# Editing a minibinder against a Bifidobacterium response regulator

The starting design is a helical minibinder of 64 residues that lays its first helix against a two-component response regulator from Bifidobacterium. All structures and binding changes here come from a computational model, and none has been measured.

Target sequence: MRDTSMRTTLRIGVLDNDNLSVEYMKALLGRLNRRDEVSLDVWGSSDVATAIHRCCFDAHRTDVLFLDMALSGMDGVGVCRSIREMRSRCAVVGMTSYHMDTYRKPLRDAGGQALLDKKRLVEELPEVLAVVSRGSCYPVDGDFLTVEQSLASGSDCRQVRPLSESEKRVIAMTLGGMPASRIARELGIAESTVFSYHRNIKDKMGKRTWSDVLDEFRSLHLF

Starting binder: SVILFIRFLLKLAARKFKITKKDKNEKSREKLKKYLIKALKKHGISVDQKNLAKVEFVIKEYFQ

Structure prediction before any mutation:
Amino acid sequence: MRDTSMRTTLRIGVLDNDNLSVEYMKALLGRLNRRDEVSLDVWGSSDVATAIHRCCFDAHRTDVLFLDMALSGMDGVGVCRSIREMRSRCAVVGMTSYHMDTYRKPLRDAGGQALLDKKRLVEELPEVLAVVSRGSCYPVDGDFLTVEQSLASGSDCRQVRPLSESEKRVIAMTLGGMPASRIARELGIAESTVFSYHRNIKDKMGKRTWSDVLDEFRSLHLF
Amino acid sequence: SVILFIRFLLKLAARKFKITKKDKNEKSREKLKKYLIKALKKHGISVDQKNLAKVEFVIKEYFQ
Repeated sequence: MRDTSMRTTLRIGVLDNDNLSVEYMKALLGRLNRRDEVSLDVWGSSDVATAIHRCCFDAHRTDVLFLDMALSGMDGVGVCRSIREMRSRCAVVGMTSYHMDTYRKPLRDAGGQALLDKKRLVEELPEVLAVVSRGSCYPVDGDFLTVEQSLASGSDCRQVRPLSESEKRVIAMTLGGMPASRIARELGIAESTVFSYHRNIKDKMGKRTWSDVLDEFRSLHLF
Repeated sequence: SVILFIRFLLKLAARKFKITKKDKNEKSREKLKKYLIKALKKHGISVDQKNLAKVEFVIKEYFQ
């Protein structure tokens, strides 16, 4: 049998702390891999750090993650939120055997694209995979958002008054451990101007203290 | 970004070892540091001076 080098590869991850569930999903996805037009490259893991690395940091990024909602330690909602907060374009499809209604809204709010009932995987997996791999959500008119909508959406009051490039630079330098006097020297400004940047940034982010600003950035993105 | 991944790994390590911000001591710091270094190696991220500095920074940040 010869593989064609022209096939598009879709990278799929499975995160479930039950190895049998991971192998079951890989077997189901392997059956779909018989299609001529798309090659599926499937990884499975029970380790959240591996999944985050594969979805957010690996050079060969994962396109779709099938995510068990009832993980030990950090739950599936938390994993999904982390993926979206890191600005990954990986589509997230939650999976659960129980508590569909419990997970639906939190998963949507965390930036997920679909929620599957584990008891109906054989029936639903082909359509859900096809839909989310195209950049959509499932069902199309349902509760979930697309990846693009999830990355753009949010009641993020910072969007009302976006930070300037200079303000972002001051935050990055501060998070890097640089004292205000050195930031002033590096930017060619007065130290009092650096403290004016702190005040303006606090106001734009709706924070009362500079420490709260830094905590927000530590929790949300890197620099 | 390596520092974002390190921050995520610290969150996991702190949960795993039940280390809170109140556990600011050398034993806890060493546990977190060992976990972070091991995880970086596992994921093909070099443990050079730059990335070790990021590890130390994130641990210090956690206990502030």

Along that first helix, the binder's L4, F5, F8, K11 and L12 cover a largely hydrophobic target patch made of V48, A49, I52, H53, F57, M74, S82 and M86. The binder's R15 hydrogen-bonds to the backbone of target G73. From the second helix, K42 forms a salt bridge with target D47, and H43 rests on target A49, T50 and H53.

Each candidate is built from and compared with the best design so far, called the template.

## L4S

The binder's L4 lies against target F57 and M86. With serine in its place, predicted affinity turns out about the same, and the template is kept.

S4 still touches target F57 but no longer reaches M86. The leucine's hydrophobic bulk apparently contributes little here.

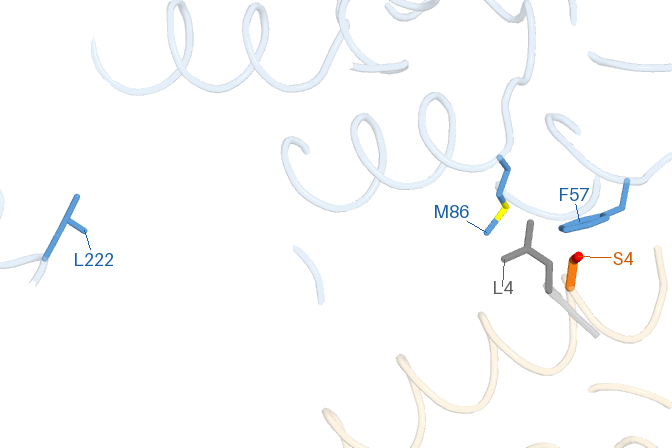
L4S beside target F57, M86 and L222, with the old side chain in gray, the new one in orange and target residues in blue. Here and below, any dashes link polar atoms that lie close in one sampled model; the discussion ignores those that don't recur across predictions.

## L9R

The binder's L9 only grazes target A49. Computationally, the candidate carrying arginine here compares very unfavorably with the template and is dropped.

The model finds no reliable way to seat it. So light a contact hardly explains the loss, but a long, charged side chain may crowd the interface or disturb the binder's own packing.

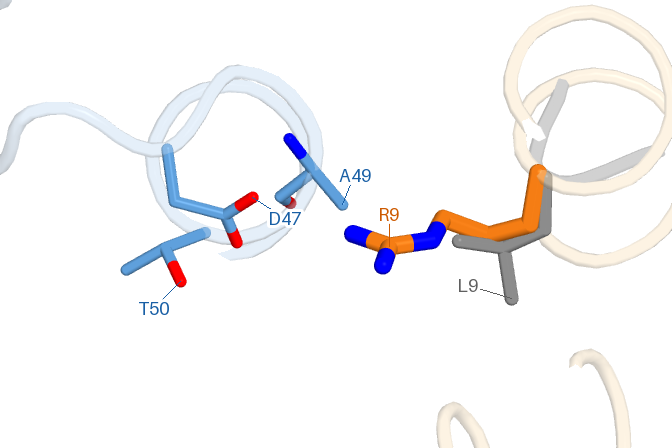
L9R overlaid on the template's pose, near target D47, A49 and T50.

## F8N

The binder's F8 sits among target V48, I52, M74, S82 and M86. Asparagine at this position severely hurts predicted binding, so phenylalanine stays.

No convincing bound arrangement emerges. A small polar amide probably leaves this greasy hollow underfilled, with few partners to replace the water it gives up.

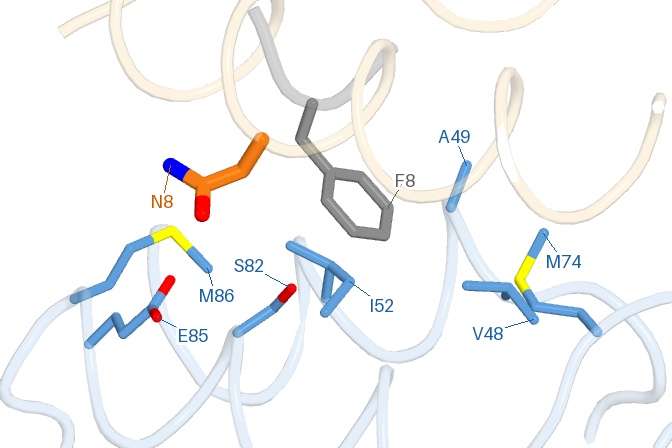
F8N among target V48, A49, I52, M74, S82, E85 and M86.

## L4Q

This candidate puts glutamine in place of the binder's L4, which contacts target F57 and M86. The model's verdict is improved binding, and L4Q enters the template.

Like serine, Q4 keeps only the contact with target F57, so the contacts do not explain the gain. Glutamine may suit a partly exposed site, being polar at the tip yet longer and more helix-friendly than serine.

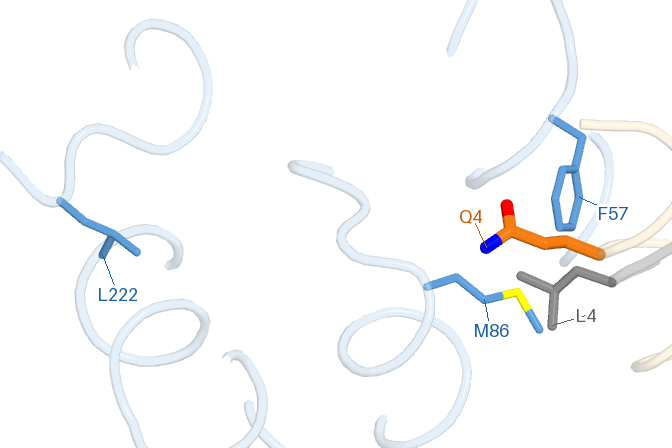
L4Q beside target F57, M86 and L222.

## F57Y

The binder has its own F57, in its third helix, which makes no lasting contact with the target. Changing it to tyrosine moves predicted binding in neither direction to speak of, and the edit is set aside.

Y57 also stays clear of the target, so its added hydroxyl presumably has nothing to offer the interface.

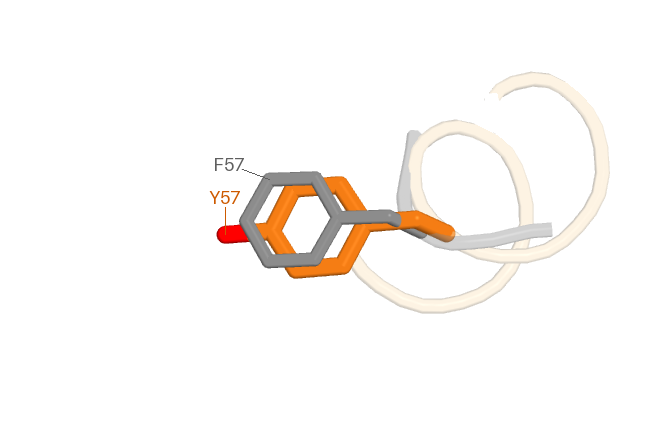
The binder's F57Y, with no target residue close enough to be drawn.

## F5R

The binder's F5 nestles against target I52, H53 and F57. With arginine there, computed affinity turns out far lower, and the template stands.

The model cannot place this candidate with confidence. The target offers a branched hydrocarbon and aromatic rings at this spot, a surface that likely suits a flat ring much better than a flexible, charged chain.

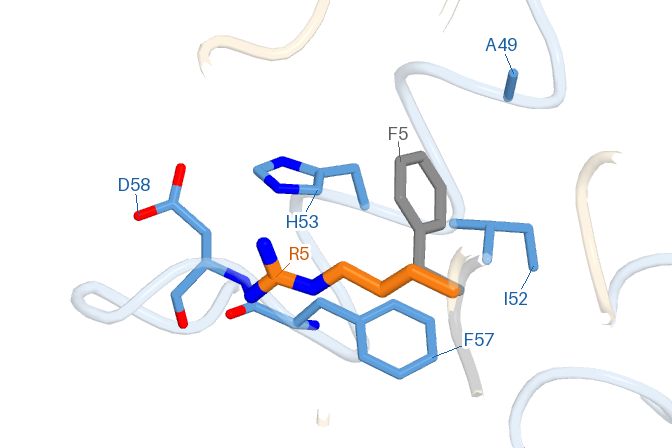
F5R overlaid on the template's pose, near target A49, I52, H53, F57 and D58.

## R15A

In the current template, the binder's R15 merely brushes target G73 and M74, without the starting design's hydrogen bond. The alanine candidate is predicted to bind comparably to the template and is not adopted.

A15 has no persistent contact with the target. Since removing most of the side chain costs so little, the arginine seems to be doing little work.

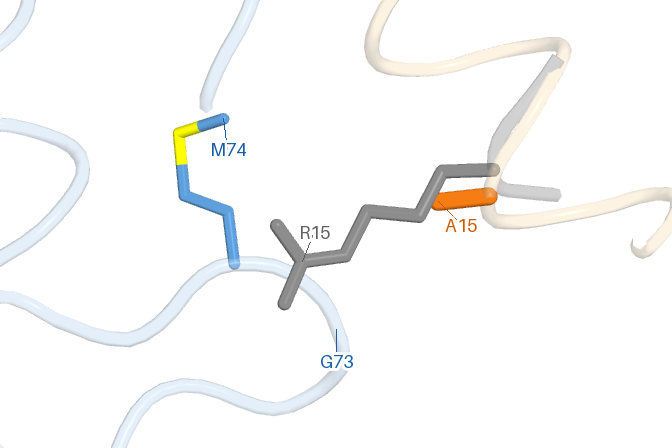
R15A next to target G73 and M74.

## K11R

The binder's K11 now makes only a glancing contact with target S82. Swapping it for arginine hurts modelled binding, and lysine is retained.

R11 does gain a hydrogen bond to target S82 and a salt bridge with target E85, which makes the loss hard to read from contacts alone. Exposed polar pairs compete with water, and these may not repay the cost of holding a long side chain still.

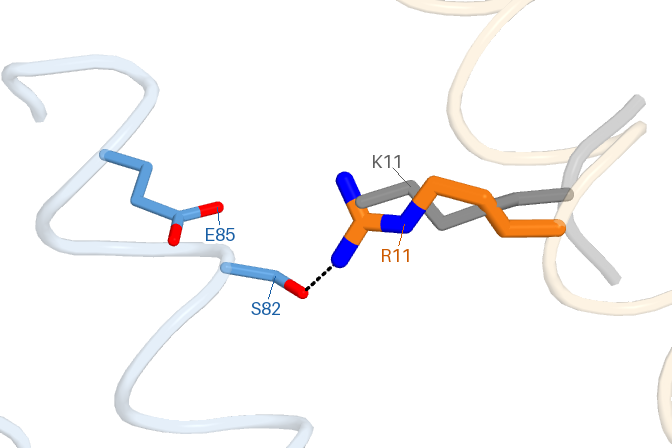
K11R next to target S82 and E85.

## F5L

Here leucine replaces the binder's F5, the ring lying on target I52, H53 and F57. The computed verdict is sharply reduced binding, and the candidate is discarded.

It has no dependable pose on the target. Leucine is hydrophobic and still falls short, which suggests that the site needs the broad face of an aromatic ring.

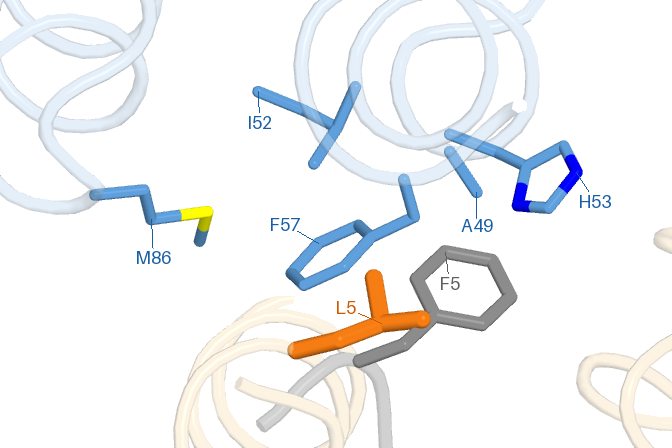
F5L near target A49, I52, H53, F57 and M86.

## F8L

The same substitution now goes to the binder's F8, surrounded by target V48, I52, M74, S82 and M86. Predicted binding heads steeply downward, so F8 remains.

The model again settles on no trustworthy complex. Taken with asparagine, this points to size and shape as well as greasiness: neither smaller side chain is likely to span the hollow as phenylalanine does.

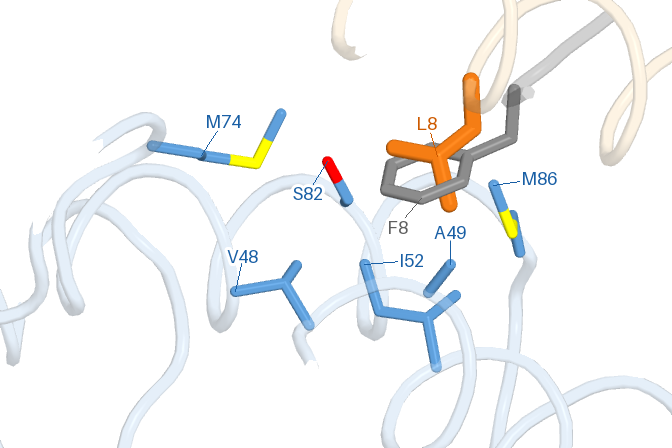
F8L among target V48, A49, I52, M74, S82 and M86.

## F5Y + F8I

This candidate edits the binder's F5, on target I52, H53 and F57, together with its F8, on target V48, I52, M74, S82 and M86. Predicted affinity turns out much lower, and neither edit is kept.

The bound arrangement is too uncertain to inspect. Isoleucine is suspect given the other losses at position 8, but this candidate alone cannot divide the blame.

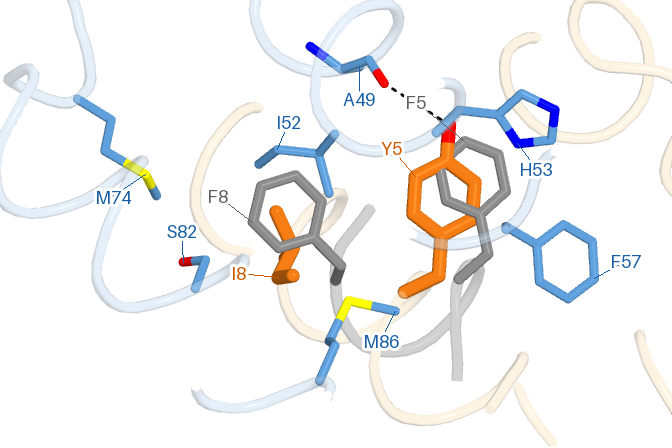
F5Y + F8I near target A49, I52, H53, F57, M74, S82 and M86.

## K11L

Leucine takes the place of the binder's K11, which lightly touches target S82. In the model, this candidate binds far less favorably than the template, which stays as it is.

L11 manages only a faint contact with target M74, too small a change to account for the drop. Lysine's slim, charged side chain may fit this edge near target E85 better than either a branched hydrocarbon or arginine's broad tip.

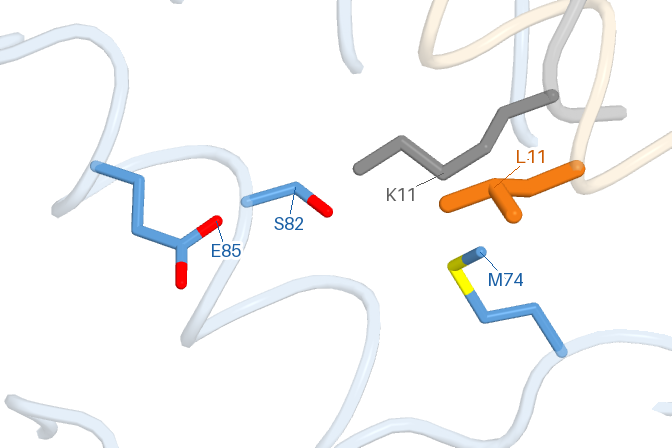
K11L near target M74, S82 and E85.

## I3L + H43N

The binder's I3 has no regular contact with the target. Its H43 sits against target A49, T50 and H53 and, in this template, hydrogen-bonds to T50. Together, the edits help predicted binding, and both join the template.

L3 stays off the target, while N43 keeps only the contact with H53. Elsewhere, the binder's F5 and L9 now pack against target A49. The smaller asparagine may let the first helix settle closer, or leucine may steady that helix. Neither edit is tested alone, so the credit belongs to the pair.

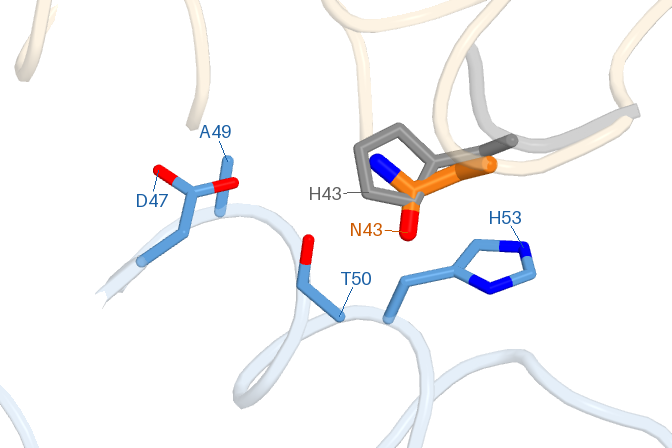
H43N, from the I3L + H43N candidate, near target D47, A49, T50 and H53.

## F5Y

The binder's F5, now touching target A49, I52, H53 and F57, becomes tyrosine with no accompanying edit. The predicted verdict is essentially unchanged binding, and the template keeps phenylalanine.

Y5 preserves the packing on target I52, H53 and F57 and hydrogen-bonds to the backbone of A49, for no net benefit. Its tolerance supports the idea that the ring is what matters. It also points to F8I as the likelier culprit in F5Y + F8I, although the template has changed since then.

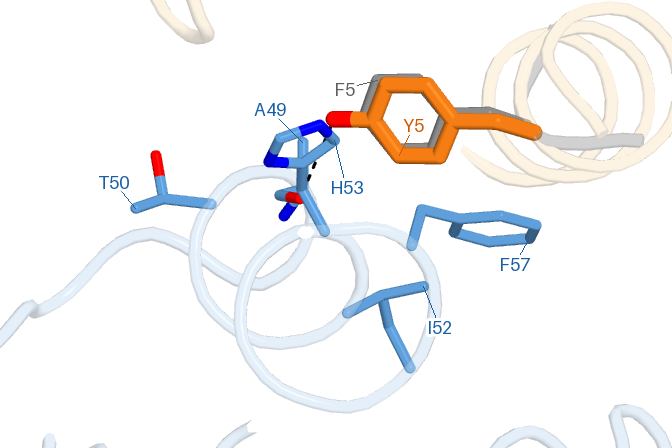
F5Y near target A49, T50, I52, H53 and F57.

## R15I

The binder's R15, still just skimming target G73 and M74, is replaced by isoleucine. Predicted binding moves upward, and this candidate becomes the template.

I15 packs against both G73 and M74 in the target's loop. A compact hydrophobic side chain plausibly sits well on a glycine and a methionine, where alanine is too short to reach and arginine makes only loose contact.

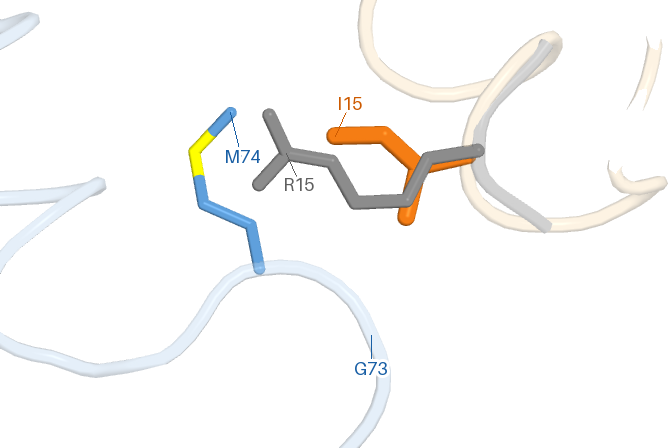
R15I next to target G73 and M74.

## The final design

The best design carries I3L + L4Q + R15I + H43N. It is predicted to bind far better than the start, and the model is confident in its interface.

Final binder: SVLQFIRFLLKLAAIKFKITKKDKNEKSREKLKKYLIKALKKNGISVDQKNLAKVEFVIKEYFQ

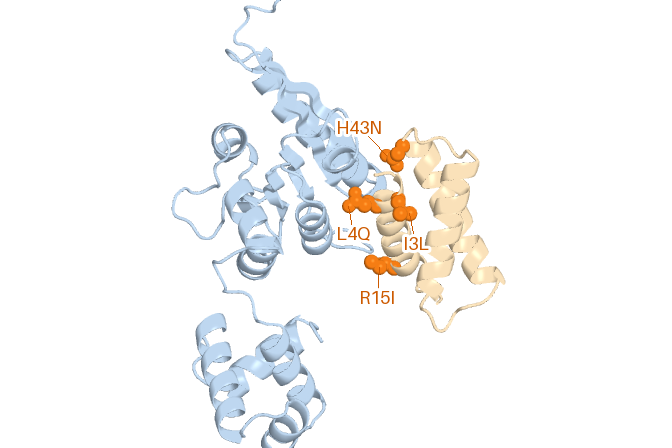
The final complex, with the target in pale blue, the binder in pale orange and the side chains that differ from the start as orange spheres.

## What this target wants

The predictions favor a helix anchored by aromatic rings. Binder position 8 needs phenylalanine, among the residues tried, to fill the hollow lined by target V48, I52, M74, S82 and M86. Position 5 takes phenylalanine or tyrosine against target I52, H53 and F57. Nearby, the binder's L9 covers target A49, and isoleucine at position 15 extends the hydrophobic face onto target G73 and M74. The binder's L12 packing and the salt bridge from its K42 to target D47 are present at both start and finish, though neither is tested.

At the edges, the model prefers glutamine at binder position 4, lysine at 11, and asparagine at 43 paired with leucine at 3. It disfavors smaller or non-aromatic side chains at 5 and 8, arginine at 9, and arginine or leucine at 11. Added hydrogen bonds and salt bridges bring no predicted gain in these candidates, so they are a poor reason on their own to keep an edit.